Mutations in a minibinder against a CENP-V/GFA domain

The target is a CENP-V/GFA domain-containing protein from Colletotrichum.

Target sequence: MTSEFAKPTSITGGCLCGSIRYRVDFPPTHDFISACQTCQCTQCRRSTGSLFFPIHMVPKSALTFLTTPTPPTLKSFRATPGAERCFCGDCGSFLFWRSDTSDTIDLAVGCIDPEYLFGEEQRVSDNTAREAGGQGKRNEGFGRALAGAVTHMWCANEIAGVTDGMLRGKKMERDSKHGVVLYED

Starting binder: GEPLTEEEEARVAEYQEFFQRFAEANGIDLSDFSDPEAIEAVREVIDRQGLSDYAGAFEKLIELLER

A model of the two together, with the target as the first chain:
């Protein structure tokens, strides 16, 4: 069954300590399916300390830093000259991967504010008594649109019996441009 | 091909030095970026070690050198 999912027009996010805050204003033509991916390369694992790195790719022009245009705590590491892995120097939150020559930036989806990922509790209306026993009901947020990846990169590094059970979809040997599809589930 | 800009020439030189050091550290003679066997050997090391940033940078370098 093809299912529809809610798509945001904008989101906010930032690092754990709050020194880096951003907004993304999605272009009307943004493809939420192709923008969501994961990566299991060694560099993503080491830089995030996680088994895989879930991303949402957006145009660089869509991202605006909120507190200052150039957050002083935003630091980066360049494993190679042309790309950087960006993090907060105060709290360690991994925020972005970006190439010097690309017009896109990869957001670490875990730094997107929680209400966009899984919603927030809604106040119960006094006039409807229909809400679940007087407790608020959370809207769903936009988790499918922001983090629901169905394309997975660097699956040549897949951890058998572990990450293959966590991720469903198209499993690319390497990146989506030059990788061979290994399998799909 | 289109000639390289001054910015592209500087980038090529930086990438060449970087990957020559990487290749040397892995026992590969990449002093001549026209040797397809050495180029493929570097690709294999990058893939085996799972180095996505290196993969992107190396293919960009090869593309620029072919212009």
């Amino acid at each position: 069954m093809t299912s529809e999912f809610a798509k945001p027009t904008s989101i906010t996010g930032g690092c754990l300590c709050g020194s880096i805050r951003y907004r993304v204003d999605f272009p009307p033509t943004h493809d939420f399916i192709s923008a969501c991916q994961t990566c299991q390369c060694t560099q993503c694992r080491r830089s995030t300390g996680s088994l895989f790195f879930p991303i949402h790719m957006v145009p660089k022009s869509a991202l605006t830093f909120l507190t200052t245009p150039t957050p002083p705590t935003l630091k980066s590491f360049r494993a190679t000259p042309g790309a950087e892995r960006c993090f907060c120097g105060d709290c360690g939150s991994f925020l972005f991967w970006r190439s010097d020559t690309s017009d896109t930036i990869d957001l670490a989806v875990g730094c997107i504010d929680p209400e966009y990922l899984f919603g927030e509790e809604q106040r119960v209306s006094d006039n409807t008594a229909r809400e679940a026993g007087g407790q608020g009901k959370r809207n769903e947020g936009f988790g499918r649109a922001l983090a629901g990846a169905v394309t997975h990169m660097w699956c040549a590094n897949e951890i058998a019996g572990v990450t293959d059970g966590m991720l469903r979809g198209k499993k690319m040997e390497r990146d989506s441009k030059h990788g061979v599809v290994l399998y799909e589930d | 091909g289109e000639p390289l800009t001054e910015e592209e020439e500087a980038r090529v030189a930086e990438y060449q030095e970087f990957f020559q050091r990487f290749a040397e550290a892995n026992g590969i003679d990449l002093s001549d970026f026209s040797d397809p066997e050495a180029i493929e050997a570097v690709r294999e090391v990058i893939d085996r070690q799972g180095l996505s940033d290196y993969a992107g940078a190396f293919e960009k370098l090869i593309e620029l050198l072919e212009r």

All structures and binding outcomes here are computed predictions, not measurements.

1. In the starting design, the first reference, binder F18 rests against target T80 and P81, binder Q49 makes a backbone hydrogen bond to target T42, and binder Y54 touches target Q43, A79 and T80. If F18S+Q49N+Y54D were the only difference, would predicted binding remain the same? Prediction: No, it would decrease sharply. The mutant cannot be placed reliably on the target. Losing two aromatic rings may cost packing, but no single mutation can be blamed.

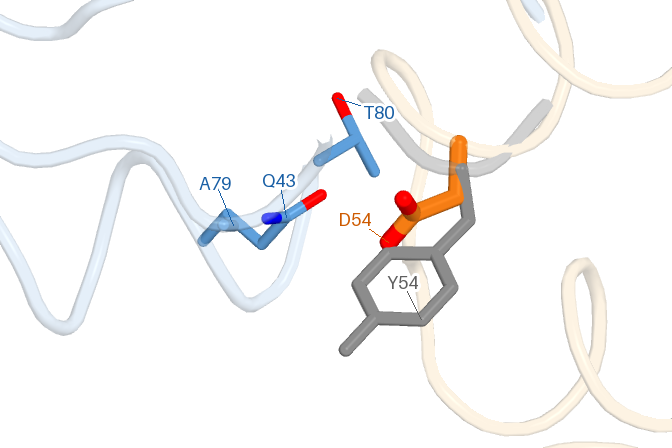
Y54D overlaid on the reference pose near target Q43, A79 and T80, with the old side chain gray, the new one orange and target residues blue. The close-ups each come from a single predicted structure, whose polar contacts are dashed; some don't hold up in repeat predictions, and the text doesn't count them.

2. Binder Y15 lies against target P81 and G82, while G50, in a binder loop, hydrogen-bonds backbone to backbone with target T42. Does Y15I+G50Y make the modelled association less stable? Prediction: Yes, much less stable. No dependable pose emerges. The loop may need glycine's small size or flexibility, though losing the Y15 ring could also matter.

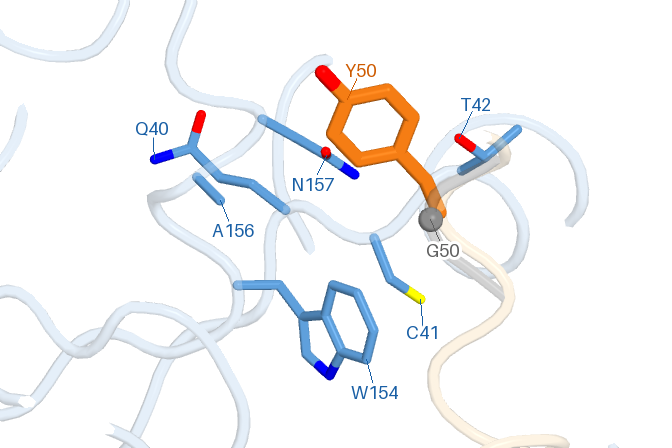
G50Y overlaid on the reference pose near target C41, T42, W154 and N157.

3. Binder I46, in helix 2, only grazes target W154, and binder G50 bonds to the backbone of target T42. What's the verdict on I46L+G50A? Prediction: Unfavourable, with far weaker binding. The new contacts are uncertain. Both changes are modest, so perhaps even a methyl group is unwelcome at position 50, although G50A is not tested alone.

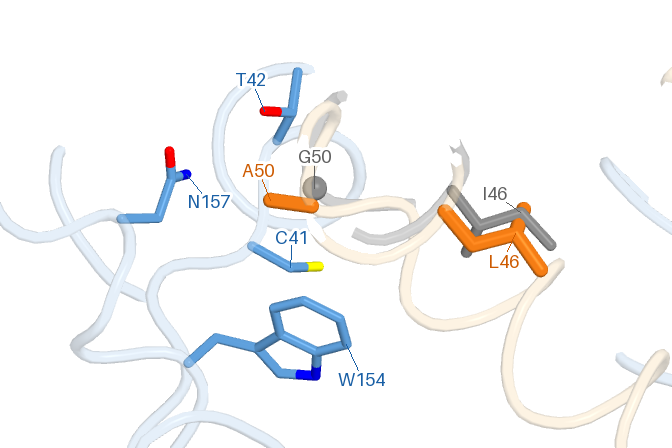
I46L+G50A with target C41, T42, W154 and N157.

4. Binder loop residue L51 touches target Q43, and binder Y54 meets target Q43, A79 and T80. With L51K+Y54F as the only change, would computed binding stay the same? Prediction: No, it would fall steeply. There is no trustworthy pose to explain why. Either the new charge in the loop or the missing hydroxyl could be responsible.

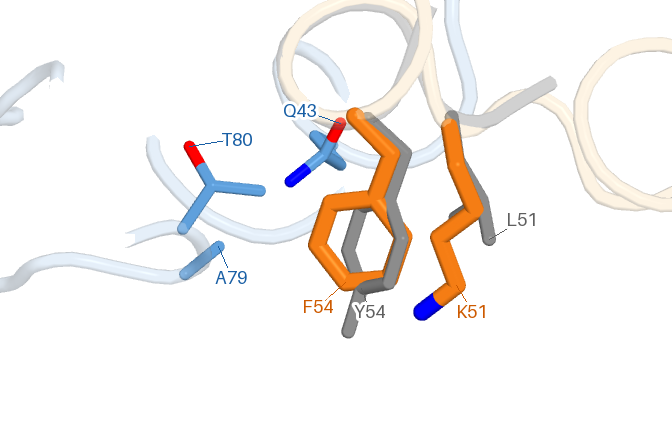
L51K+Y54F overlaid on the reference pose beside target Q43, A79 and T80.

5. Binder A57, in helix 3, sits against target T80. Does A57Q destabilize the modelled complex? Prediction: No, stability is about the same. Glutamine touches target T80 and G82, hydrogen-bonding to the former and to the backbone of the latter. These bonds may merely repay the cost of shedding water. The mutation is not kept.

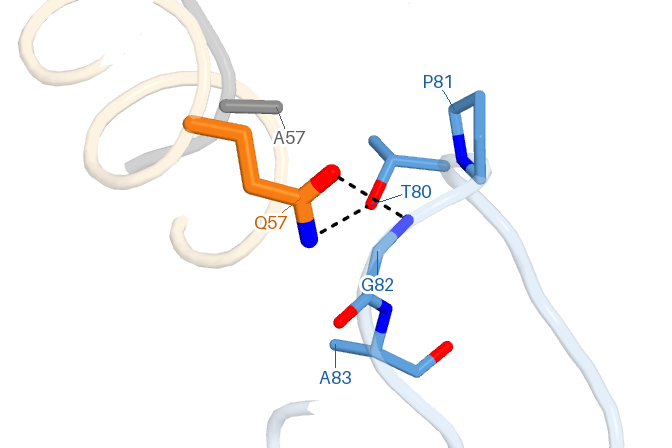
A57Q with target T80, P81, G82 and A83.

6. In binder helix 1, R11 brushes target T101, and Y15 leans on target P81 and G82. What's the verdict on R11P+Y15L? Prediction: Unfavourable, as binding weakens. The mutant's placement is unclear. Proline may disturb the helix, and leucine may be a poor substitute for a flat ring.

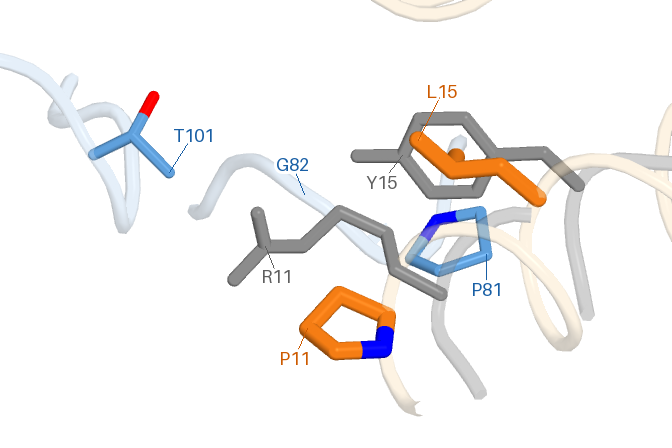
R11P+Y15L with target P81, G82 and T101.

7. Binder E14 contacts target P81, and binder A57 contacts target T80. If E14R+A57R alone separated mutant from reference, would predicted binding be unchanged? Prediction: No, it would drop greatly. No reliable pose is found. Two long, positive side chains may suit this target loop poorly, but their effects cannot be separated.

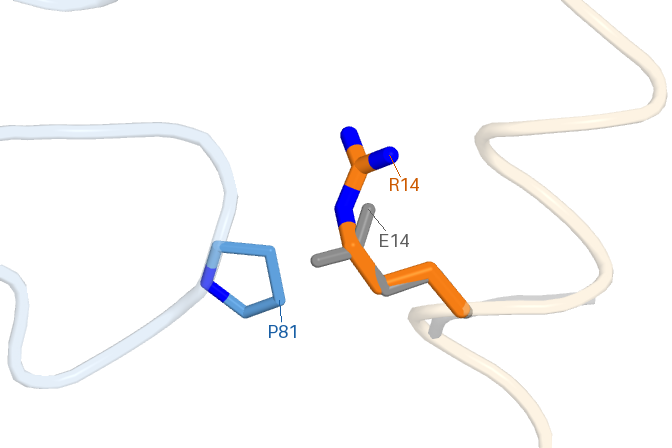
E14R overlaid on the reference pose beside target P81.

8. Binder D47 forms a salt bridge with target R174. Binder D53 forms another with target R85, and touches and hydrogen-bonds to target Q43 and W97. Does D47E+D53N make the computed association less stable? Prediction: Yes, by a wide margin. The new geometry is uncertain, but neutral asparagine cannot form the salt bridge to R85, a plausible cause. The longer side chain at 47 may contribute.

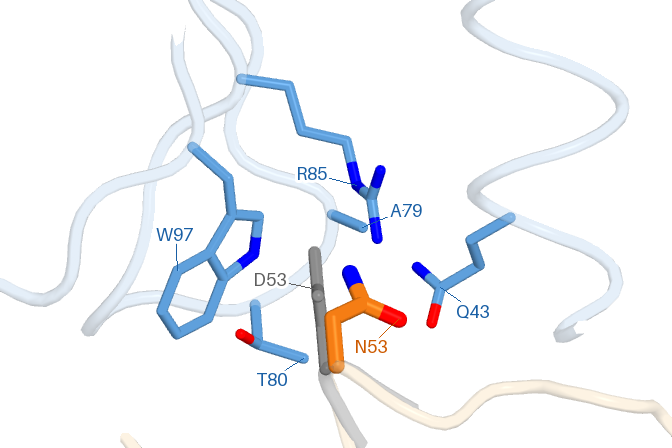
D53N overlaid on the reference pose near target Q43, R85 and W97.

9. Binder Y54, in helix 3, lies across target Q43, A79 and T80. What's the verdict on Y54R? Prediction: Unfavourable, with weaker binding. Without a dependable pose, one can only infer that a long, charged side chain fits this spot poorly. The starting design remains the reference.

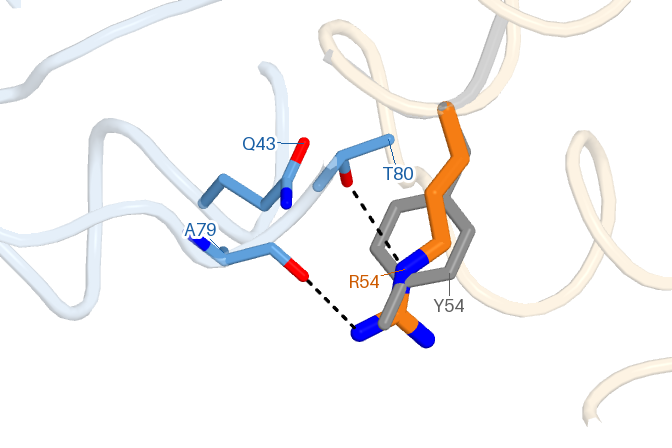
Y54R with target Q43, A79 and T80.

10. Binder S52, early in helix 3, touches target C41 and W154, hydrogen-bonds to W154, and makes a backbone hydrogen bond to target Q43. If S52K were the only difference, would modelled binding remain the same? Prediction: No, it would increase. Lysine loses the hydrogen bond to W154 but keeps the other contacts and reaches target C39 and W97. Packing by its long hydrocarbon stem probably outweighs both that loss and the nearby positive charge of target R85. This mutant becomes the reference.

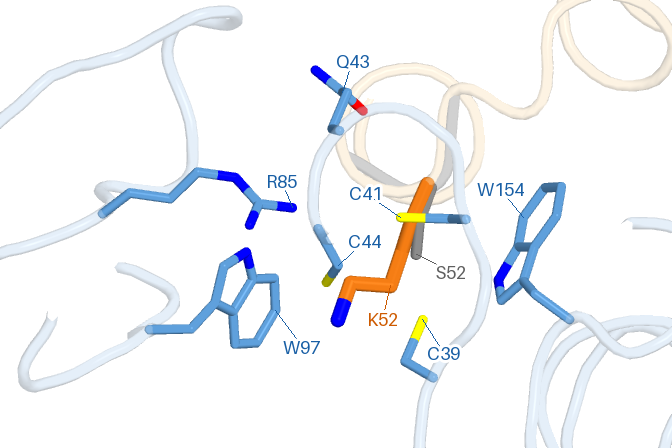
S52K with target C39, C41, R85, W97 and W154.

11. Binder E14 rests on target P81. Does E14F make the predicted association less stable? Prediction: Yes, it becomes less stable. Phenylalanine still touches only P81, while binder Y54 loses contact with target Q43. The ring may shift the binder without gaining a new partner, and the mutation is dropped.

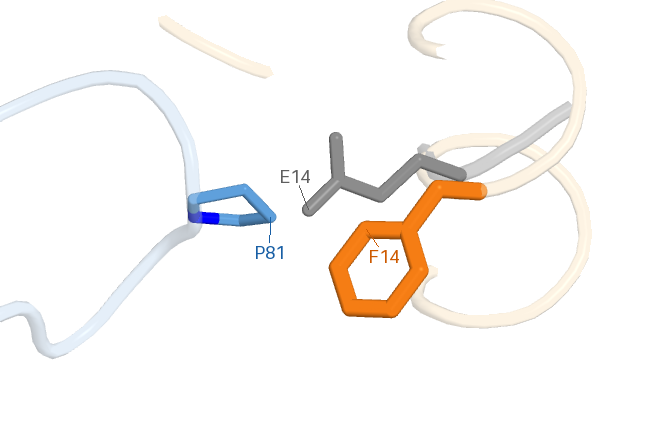
E14F beside target P81.

12. Binder D47 lies against target R174 in a salt bridge, while binder G56, in helix 3, has no lasting target contact. What's the verdict on D47N+G56I? Prediction: Favourable, as binding improves. Asparagine still touches R174 without the salt bridge, and isoleucine settles against target W97. The new hydrophobic contact may explain the gain, though neither mutation is tested alone. Both join the reference.

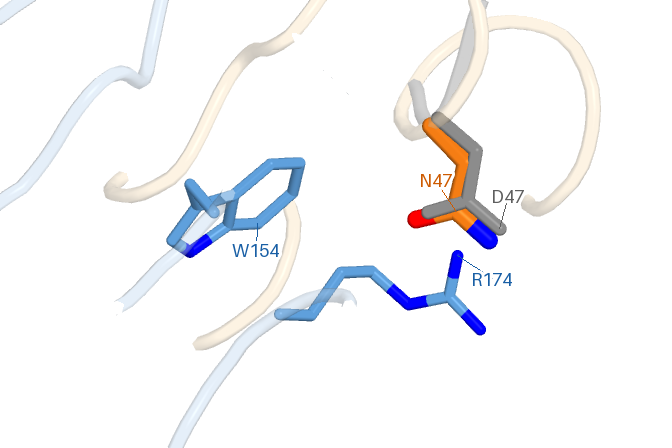
D47N with target W154 and R174.

13. Binder D53 pairs with the charge of target R85, hydrogen-bonds to target W97, and holds target Q43 through packing and a backbone hydrogen bond. With only D53E changed, would computed binding stay the same? Prediction: No, it would decrease greatly. Glutamate keeps these interactions and also presses on W97, while binder K52 loses its contact with that ring. The extra methylene may crowd the site, but the contacts hardly explain so large a drop. The reference keeps aspartate.

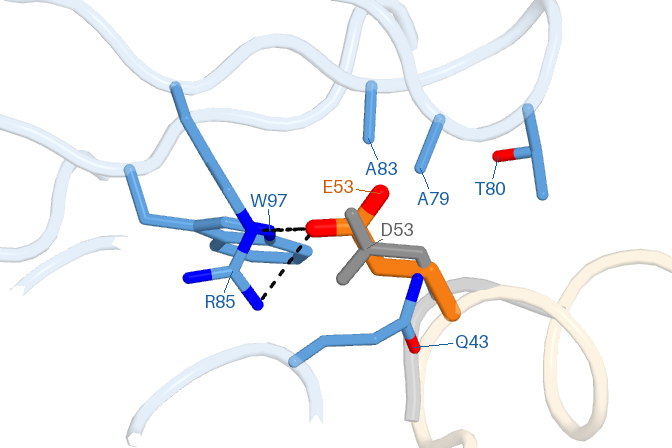
D53E with target Q43, A83, R85 and W97.

14. The ring of binder Y54 still covers target Q43, A79 and T80. Does Y54G destabilize the modelled association? Prediction: No, association becomes more stable. Glycine gives up that packing and makes a backbone hydrogen bond to T80. Binder D53 now packs against target A83 and W97, and binder R11 against target T101. Removing the side chain may let the helix sit closer, which bulky arginine would not allow. Y54G is carried forward.

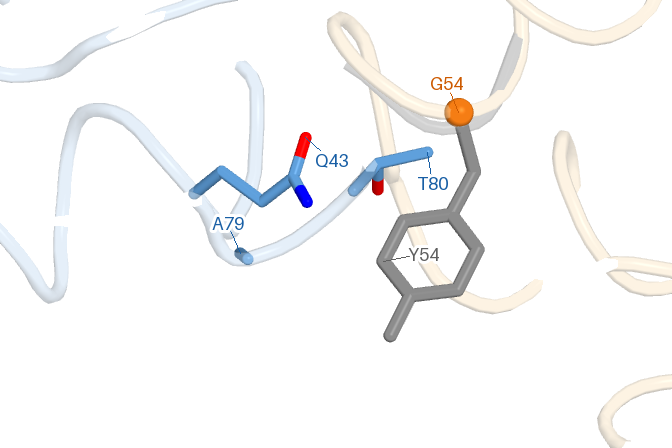
Y54G with target Q43, A79 and T80.

15. In binder helix 1, R11 touches target T101, E14 touches target P81, and R21 has no regular partner on the target. What's the verdict on R11M+E14A+R21E? Prediction: Favourable, with stronger binding. Methionine only skims T101, and the other two new residues make no persistent contact. Elsewhere, binder Y15 leaves target G82 and hydrogen-bonds to target D100, binder G50 adds a backbone bond with target Q43, and binder A57 meets target P81. The benefit seems indirect, perhaps a resettling of the binder, and cannot be assigned to one mutation. All three enter the reference.

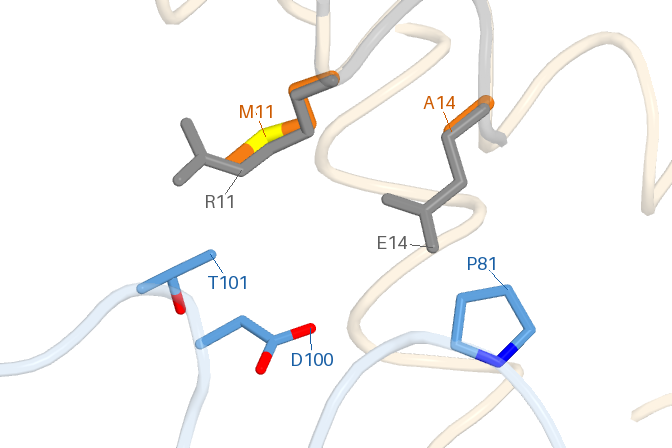
R11M+E14A with target P81, D100 and T101.

16. Binder G50 now bonds backbone to backbone with target T42 and Q43. If G50T were the only difference, would predicted binding remain the same? Prediction: No, it would fall sharply. Threonine touches target C41, W154 and N157 and hydrogen-bonds to T42 and N157, but loses the Q43 bond. Some contacts appear elsewhere, while those of binder Y15 with target D100, binder D53 with target A83 and binder A57 with target P81 vanish. A side chain here probably strains or displaces the loop, consistent with the mutants carrying G50Y and G50A. Glycine stays.

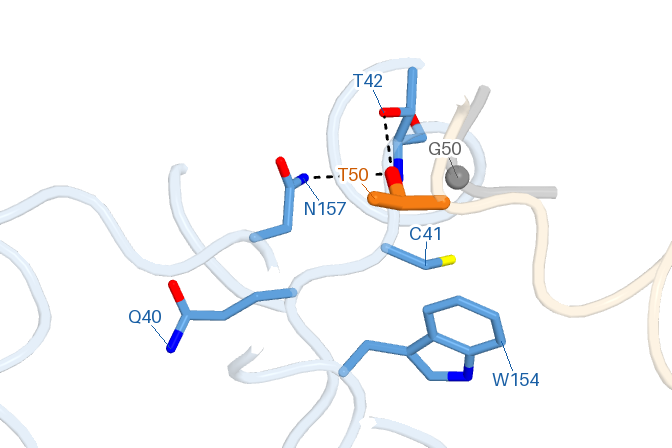
G50T with target C41, T42, W154 and N157.

The best design overall carries R11M+E14A+R21E+D47N+S52K+Y54G+G56I. It is predicted to bind far better than the starting design, with a confidently modelled interface.

Final binder: GEPLTEEEEAMVAAYQEFFQEFAEANGIDLSDFSDPEAIEAVREVINRQGLKDGAIAFEKLIELLER

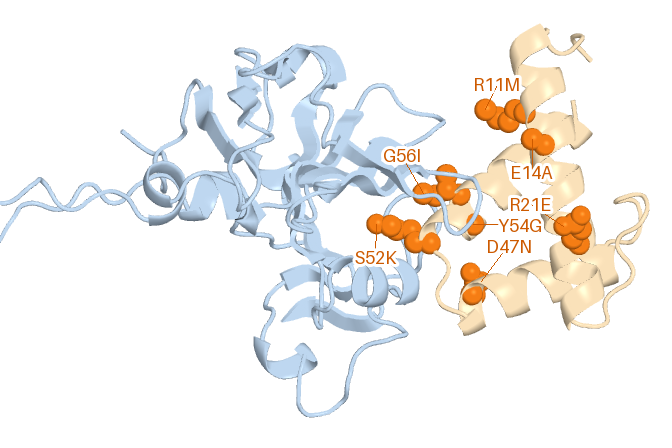
The whole final complex, with the target pale blue, the binder pale orange and side chains that differ from the start as orange spheres.

The predictions favour an interface centred on binder positions 49 to 56, with backbone hydrogen bonds to target T42, Q43 and T80. They favour glycine at 50 and 54, a long lysine at 52 reaching target C39, C41, W97 and W154, and a short, negative aspartate at 53 facing target R85 and W97. Hydrophobic isoleucine at 56 and neutral asparagine at 47 are favoured as a pair, so a salt bridge to target R174 appears dispensable. In binder helix 1, aromatic Y15 and F18 remain against target P81, while M11, A14 and E21 are supported only as a group.

The predictions argue against adding a side chain at binder position 50, lengthening or probably neutralizing the acid at 53, and placing arginine at 54 or phenylalanine at 14. Extra contacts appear useful only when they preserve the close fit of the binder's backbone.